The target is release factor glutamine methyltransferase from Odoribacteraceae.

Target sequence: MNISIYTLSQYASGELKDTYEPEEIRSICRLIFMDVFHYTNIDIHIQKHENLPESFLGKFQEIIARLKQGEPIQYIIGTTEFAGLTFTVNPSTLIPRPETEELVLWIKSLAAPSSHILDIGTGSGCIAITLAHLLPDSRVTGIDISADALATASHNAMINLTKVQFRQADIFDYRPESGSRFDIIVSNPPYVRMSEKQYMQRQVVDFEPPTALFVPDKDPLLFYRQIAKFGQTHLRKNGLLFFEINEALGQDTVDLLARYPYSGIEIKKDFLGKDRFIKCTY

Starting binder sequence: SRRRREMYLKRFFRRNFEFLRKLAREFAEDGDADDLADFLMEFFGLDEDEARFLVRFMENYWPYFRLRRR

Predicted starting complex, target first:
Amino acid sequence: MNISIYTLSQYASGELKDTYEPEEIRSICRLIFMDVFHYTNIDIHIQKHENLPESFLGKFQEIIARLKQGEPIQYIIGTTEFAGLTFTVNPSTLIPRPETEELVLWIKSLAAPSSHILDIGTGSGCIAITLAHLLPDSRVTGIDISADALATASHNAMINLTKVQFRQADIFDYRPESGSRFDIIVSNPPYVRMSEKQYMQRQVVDFEPPTALFVPDKDPLLFYRQIAKFGQTHLRKNGLLFFEINEALGQDTVDLLARYPYSGIEIKKDFLGKDRFIKCTY
Amino acid sequence: SRRRREMYLKRFFRRNFEFLRKLAREFAEDGDADDLADFLMEFFGLDEDEARFLVRFMENYWPYFRLRRR
């Protein structure tokens, strides 16, 4: 039996043609060889026609079967990169989005070095941990309602050598220590309306946690409203509130925040030109 | 149009984000911008203008992977 990187890649292309675009299949195959089998691109270029041990076939076929069912490559690999750091990911956490890196860098550009920062709905910890990494003198707290998400976030803080305080809490009844206030509150909360589910990739809908994604159509800004209320008592004067937002509801979110004593409400677009982030000042 | 093509390449970047980041890191360490553009042309079938746009976009998106130029 002659199996090679080339023949396994052709097998993957045939199996995944109805699930992914052709260029995505090429990228996914490269990620499998690089992250699961530990090849470099140079190794692949030199060795793509060389015979592989049969032990590679079974593992490769299992990965392709999972991808064919729509499982995200990041869950199969078990890790992803975010803002230059490596994060363990699993079905208890939303997979960090490329756009969310832009939010973190925006916060970094405006944060004082010793800022007290709260990340609401921290998930894998990608925002909180990256901010702690970029601002080593800061004090960062991450909250999430999911204990499983926080177990993952705590592991991620450990492997990235960052200090973050994680606490299980529901934003609807969270009470931080009396008298303390944050300089920065950030959240990437659930914001996808149930009616928008039909336009999403199967990998997201079927495998990522629904509680990290969806809100009722009749009250899509419920998390933004609650966090705006929370900030009135827990943001320092001139403190900053940052959100990732639903691009379809940018102005609605601005209008919501304008009903509270926030100023300087600013929408920022992501690299695809979509309304993706809001900053405001308390 | 040029705007439409650039938007296509940004969506392409979004879809292939993890792999493209690994490429940018690899070619910043052991190559240059021309080598990365050539790889993108061969691996993805991009034309030269598309590959060069994507390389510049990647450099701006990840400034710490700044590539050498000849």
């Amino acid at each position: 039996m002659n199996i090679s990187i080339y023949t396994l890649s052709q097998y993957a292309s045939g199996e995944l043609k109805d699930t992914y675009e052709p260029e995505e299949i090429r990228s996914i195959c490269r990620l499998i060889f690089m992250d699961v089998f530990h090849y470099t691109n140079i190794d692949i270029h030199i060795q793509k026609h060389e015979n592989l041990p049969e032990s590679f076939l079974g593992k490769f076929q299992e990965i392709i079967a999972r991808l064919k069912q729509g499982e995200p490559i990041q869950y199969i690999i078990g890790t992803t990169e975010f803002a230059g750091l490596t994060f363990t990911v699993n079905p208890s956490t939303l997979i960090p989005r490329p756009e969310t890196e832009e939010l973190v860098l925006w916060i970094k550009s405006l944060a004082a070095p010793s800022s007290h920062i709260l990340d609401i709905g921290t998930g894998s910890g990608c925002i909180a941990i990256t901010l702690a990494h970029l601002l080593p003198d800061s004090r960062v707290t991450g909250i999430d309602i999911s204990a499983d998400a926080l177990a993952t976030a705590s592991h991620n803080a450990m492997i990235n050598l960052t200090k973050v305080q994680f606490r299980q809490a529901d934003i609807f009844d969270y009470r931080p220590e009396s008298g303390s206030r944050f300089d920065i509150i950030v959240s990437n909360p659930p914001y996808v309306r149930m009616s928008e589910k039909q336009y999403m990739q199967r990998q997201v809908v079927d495998f990522e946690p629904p509680t990290a994604l969806f809100v009722p159509d009749k009250d899509p800004l419920l998390f933004y409203r609650q966090i705006a209320k929370f900030g009135q008592t827990h943001l320092r004067k001139n403190g900053l509130l940052f959100f990732e937002i639903n691009e379809a509801l940018g102005q609605d979110t601005v209008d919501l925040l304008a009903r509270y004593p926030y100023s300087g409400i600013e929408i920022k677009k992501d690299f695809l030109g979509k309304d993706r982030f809001i900053k405001c000042t308390y | 149009s040029r705007r439409r093509r650039e938007m296509y390449l940004k969506r392409f970047f979004r879809r292939n984000f993890e792999f493209l980041r690994k490429l940018a890191r690899e070619f910043a360490e052991d190559g240059d911008a021309d080598d990365l553009a050539d790889f993108l042309m061969e691996f993805f079938g991009l034309d030269e203008d598309e590959a060069r746009f994507l390389v510049r976009f990647m450099e701006n998106y990840w400034p710490y992977f700044r590539l050498r130029r000849r």

All structures and binding effects here are a model's predictions, presumably sensible but not measured.

## Position 21

Q: Is glutamine in place of the binder's Arg21 favourable or unfavourable for binding?

A: Favourable, the model predicts. In the binder's first helix, arginine forms salt bridges with target Glu81 and Glu101. Glutamine gives these up but still rests against Glu81, and hydrogen-bonds to Glu101 and the backbone of Ala83 and Gly84. A shorter, neutral amide may suit these backbone groups better. This candidate becomes the incumbent, the design to beat.

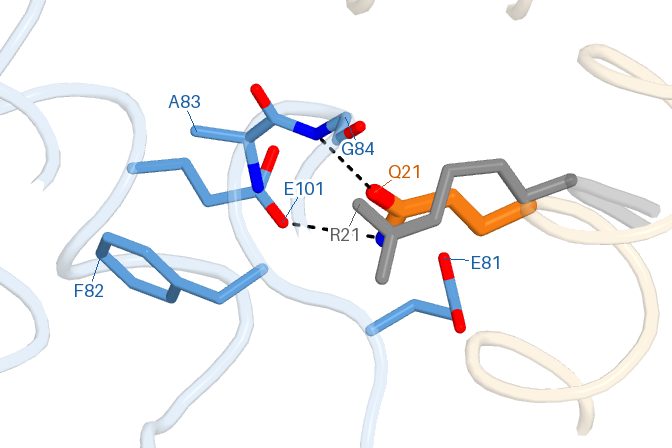
Glutamine in place of Arg21 near target Glu81, Ala83, Gly84 and Glu101, with the old side chain gray, the new one orange and target residues blue. Each close-up shows one of several predicted models, with close polar atoms joined by dashes; the discussion ignores those that don't recur across predictions.

## Positions 17, 22 and 61

Q: With isoleucine in place of Phe17, arginine in place of Lys22 and phenylalanine in place of Tyr61, does the binder retain less affinity?

A: No, predicted affinity is about the same. In the first helix, Ile17 keeps target Pro98 but loses Glu101, while Arg22 keeps the salt bridge to target Asp35 but loses the one to Glu81. In the third helix, Phe61 lacks tyrosine's hydrogen bonds yet still lies against target Glu102 and Phe271, suggesting that the ring matters more than its hydroxyl. The incumbent stays.

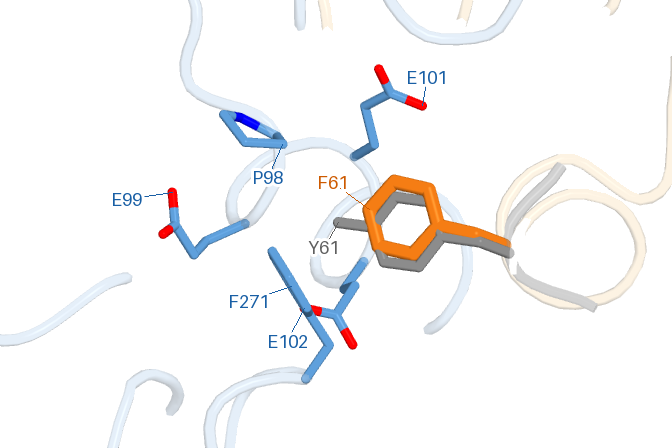
Phenylalanine in place of Tyr61, near target Pro98, Glu102 and Phe271.

## Position 42

Q: Would aspartate in place of Glu42 leave the binder binding any differently?

A: Essentially no differently, by prediction. This second-helix glutamate only grazes target His45, and the shorter aspartate makes no lasting contact, so there seems little to lose. The incumbent stays.

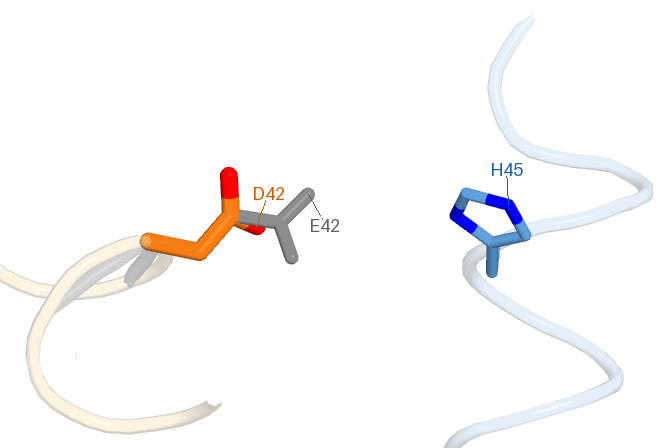
Aspartate in place of Glu42, near target His45.

## Positions 19, 39 and 57

Q: Do methionine in place of Phe19 and tyrosine in place of both Phe39 and Phe57 hurt or help binding?

A: They are predicted to hurt, and are dropped. Met19 covers the same target helix residues as before: Ser27, Arg30, Leu31 and Met34. Tyr39, in the binder's second helix, adds hydrogen bonds to target Arg30 and Asn41. Tyr57, in the third, stays on target Phe271, though binder Lys10 slips off it. These contacts do not readily explain the decline.

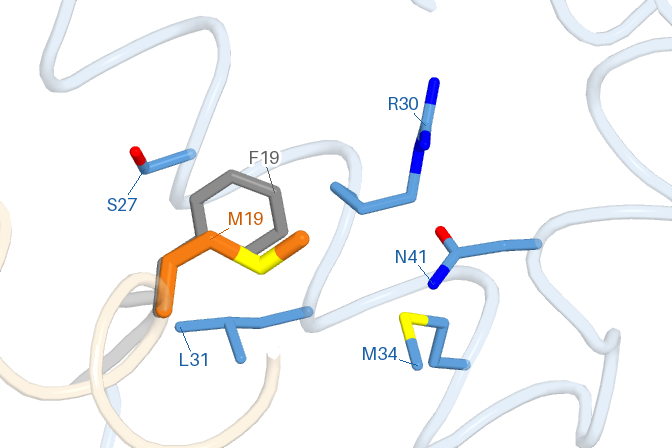
Methionine in place of Phe19, near target Ser27, Arg30, Leu31 and Met34.

## Position 43

Q: Is leucine in place of the binder's Phe43 favourable or unfavourable?

A: Neither; it looks neutral in the model. Leucine stops leaning on target Arg26 but keeps the backbone hydrogen bond to it and the contact with Arg30. Binder Phe39 now also meets Arg30, perhaps compensating. The incumbent stays.

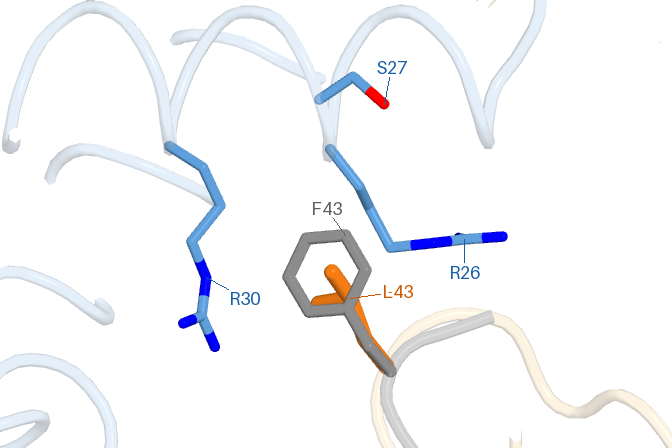
Leucine in place of Phe43, near target Arg26, Ser27 and Arg30.

## Positions 25, 39 and 44

Q: Does the candidate with alanine in place of Arg25 and histidine in place of both Phe39 and Phe44 retain less affinity?

A: Yes, far less is predicted, and it is discarded. The model cannot place this binder reliably, so its new contacts are unknown. Previously, Arg25 reached target Glu81 and Gly84, while the second-helix phenylalanines lay against target Asn41 and Glu23. Making both rings more polar may weaken the interface or the binder's fold, but no single replacement can be blamed.

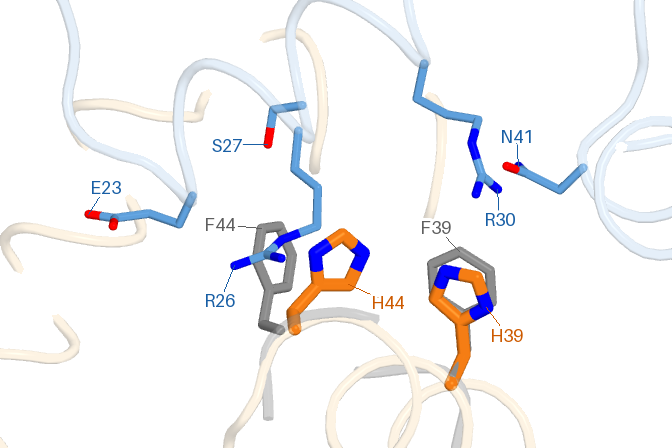
Histidine in place of Phe39 and Phe44, laid onto the earlier pose near target Glu23, Arg30 and Asn41.

## Positions 18, 35 and 62

Q: Would leucine in place of Glu18, glutamate in place of Asp35 and phenylalanine in place of Trp62 change how the binder binds?

A: Yes, it is expected to bind more strongly. Glu18, in the first helix, hydrogen-bonds to target Thr80 and the Glu81 backbone, but sits close to Glu81's negative charge. Leucine fits against target Leu31, Thr80 and Glu81 without that repulsion. Binder position 35 has no stable target contact either way, and Phe62, in a loop, loses tryptophan's hydrogen bond to target Glu101. Leu18 is a plausible source of the gain, though untested alone. All three enter the new incumbent.

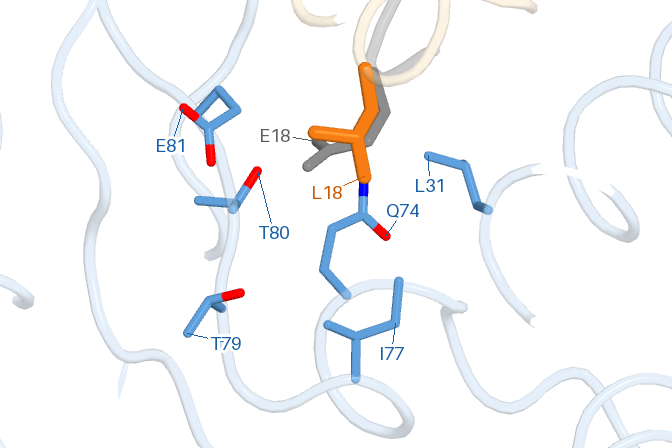
Leucine in place of Glu18, near target Leu31, Thr80 and Glu81.

## Positions 16, 17 and 64

Q: Do tyrosine in place of Asn16, glutamate in place of Phe17 and threonine in place of Tyr64 hurt or help the binder?

A: They hurt predicted binding and are not kept. Tyr16 exchanges a hydrogen bond to target Ser27 for contacts with Glu23, Glu24 and Ser27. Glu17 loses the contact with target Glu101 and brings negative charge toward an acidic patch, a possible cost. In the loop, Thr64 gains hydrogen bonds to the target backbone at Ala83 and Gly84 but loses tyrosine's bond to Glu101.

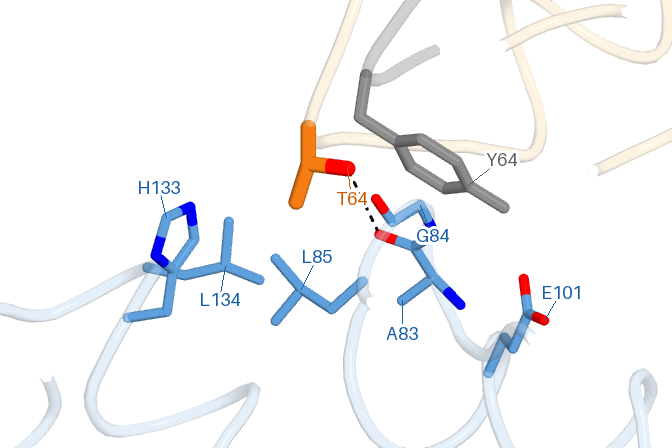
Threonine in place of Tyr64, near target Ala83, Gly84, Leu85 and Glu101.

## Positions 17, 39 and 61

Q: Are leucine in place of Phe17, tyrosine in place of Phe39 and glycine in place of Tyr61 favourable or unfavourable for the binder?

A: Strongly unfavourable, by prediction, so the incumbent stays. Leu17 keeps only target Pro98, and Tyr39 again hydrogen-bonds to target Arg30 and Asn41. Gly61 hardly reaches the target, abandoning tyrosine's hydrogen bonds and its close fit against Glu102 and Phe271. Since phenylalanine was tolerated here, losing the ring is a likely contributor, and glycine may also loosen the helix.

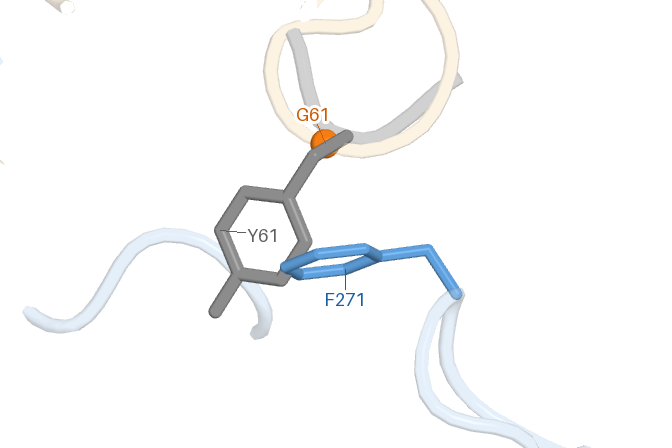
Glycine in place of Tyr61 near target Phe271, with the old binder laid onto the new pose.

## Positions 16, 39 and 63

Q: With leucine in place of Asn16, isoleucine in place of Phe39 and tyrosine in place of Pro63, does the binder retain less affinity?

A: Yes, predicted affinity falls sharply, and the candidate is rejected. No dependable binding arrangement emerges. Leucine cannot make Asn16's hydrogen bond to target Ser27, isoleucine removes the ring beside target Asn41, and tyrosine replaces a rigid loop proline resting on target Leu105. Any of these could contribute.

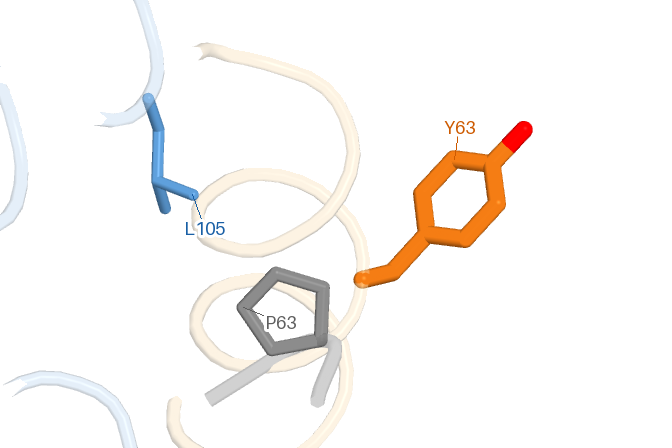
Tyrosine in place of Pro63, laid onto the earlier pose near target Leu105.

## Position 10

Q: Would tyrosine in place of Lys10 leave the binder binding any differently?

A: No real difference is predicted. From the first helix, either side chain lies against target Phe271, so lysine's carbon chain apparently serves as well as a ring. The incumbent stays.

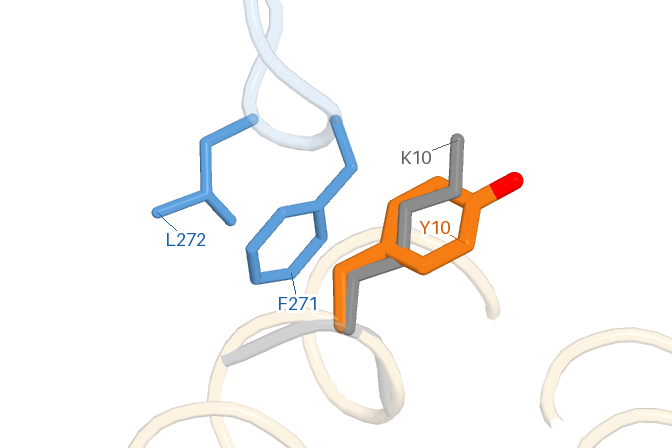
Tyrosine in place of Lys10, near target Phe271 and Leu272.

## Position 23

Q: Does arginine in place of the binder's Leu23 hurt or help?

A: Neither, the model predicts. This first-helix leucine just brushes target Asn41, whereas arginine rests on target Met34. Its charge finds no partner, which may be why nothing is gained. The incumbent stays.

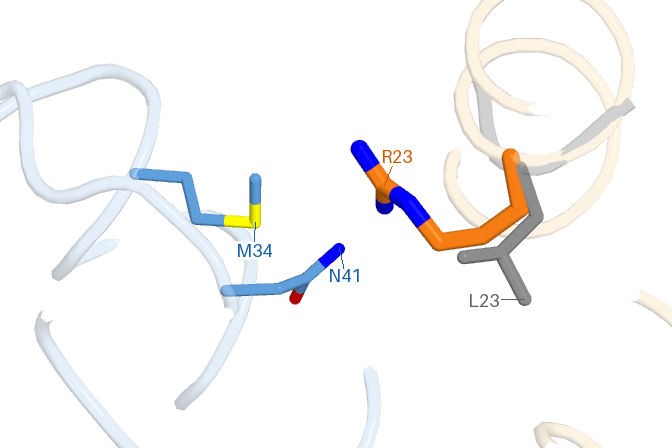
Arginine in place of Leu23, near target Met34 and Asn41.

## Position 25

Q: Is lysine in place of the binder's Arg25 favourable or unfavourable?

A: It looks neutral for predicted binding. Lysine loses both the salt bridge to target Glu81 and the hydrogen bond to the Gly84 backbone, suggesting that these first-helix contacts add little. The incumbent stays.

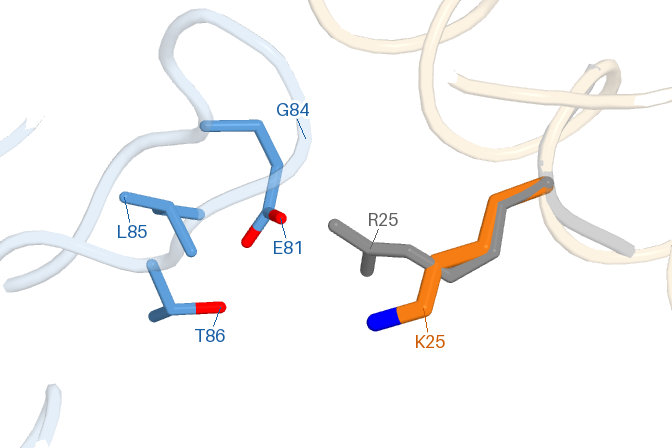
Lysine in place of Arg25, near target Glu81 and Gly84.

## Position 19

Q: Does the binder retain less affinity with tyrosine in place of Phe19?

A: No, it is expected to retain about the same. The ring stays on target Ser27, Arg30 and Leu31, adding contact with Met34 and a hydrogen bond to Asn41. That bond may only repay the cost of taking the hydroxyl out of water. The incumbent stays.

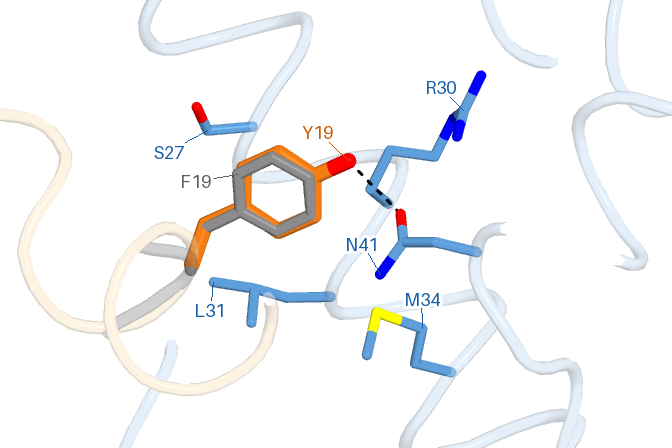
Tyrosine in place of Phe19, near target Ser27, Arg30, Leu31, Met34 and Asn41.

## Position 43 again

Q: Would tryptophan in place of Phe43 leave the binder binding any differently?

A: Essentially no differently, in the model. Tryptophan covers target Arg26 and Arg30 but loses the Ser27 contact and the backbone hydrogen bond to Arg26. With leucine also tolerated, this site seems to accept hydrophobic side chains of varied size. The incumbent stays.

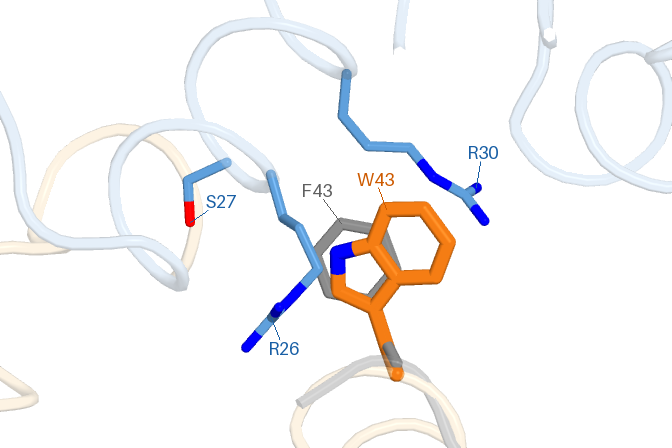
Tryptophan in place of Phe43, near target Arg26, Ser27 and Arg30.

## Positions 13, 14 and 17

Q: Do tryptophan in place of Phe13, valine in place of Arg14 and histidine in place of Phe17 hurt or help the binder?

A: They hurt, by prediction, and are not kept. Trp13 stays on target Phe271, and His17 keeps target Pro98 while hydrogen-bonding to Glu101. Arg14 spans target Pro98, Glu99, Phe271 and Leu272, with a salt bridge to Glu99, whereas valine reaches only Phe271. That loss may outweigh relief from the nearby positive charge of target Arg97, though the replacements cannot be separated.

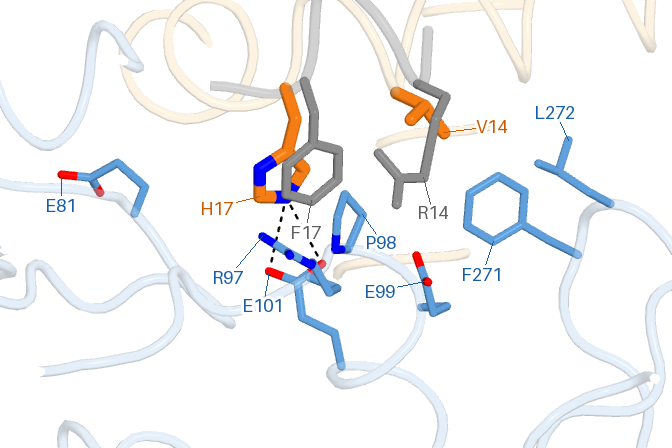
Valine in place of Arg14 and histidine in place of Phe17, near target Arg97, Pro98, Glu99, Glu101 and Phe271.

## What the predictions favour

The best design has glutamine in place of Arg21, leucine in place of Glu18, glutamate in place of Asp35 and phenylalanine in place of Trp62. It is predicted to bind far better than the start, with a confidently modelled interface.

Final binder sequence: SRRRREMYLKRFFRRNFLFLQKLAREFAEDGDADELADFLMEFFGLDEDEARFLVRFMENYFPYFRLRRR

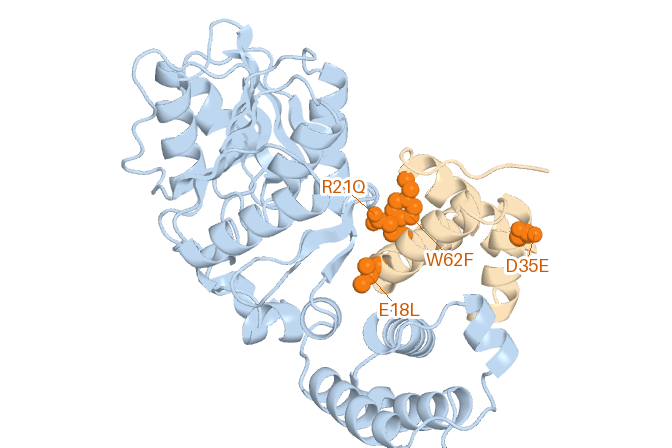
The final complex, with the target pale blue, the binder pale orange and side chains that differ from the start as orange spheres.

The binder's first helix carries most of the interface. The predictions favour a neutral amide at 21, between target Glu81, Gly84 and Glu101. With less certainty, because these changed in groups, they favour a hydrophobic residue at 18 beside target Leu31 and Thr80, arginine at 14 reaching target Glu99, and asparagine at 16 bonding to target Ser27.

Elsewhere they favour aromatic rings at binder positions 19 and 61, against target Leu31 and Phe271 respectively, and a hydrophobic side chain at 43 against target Arg30. Phe39 is best left alone, since every candidate changing it fares worse, though always alongside other replacements. Binder positions 10, 23, 25 and 42 tolerate the alternatives tried singly.

The predictions argue for avoiding negative charge facing the target's glutamates, drastic shrinking at binder positions 14 and 61, and any assumption that an extra hydrogen bond will strengthen binding.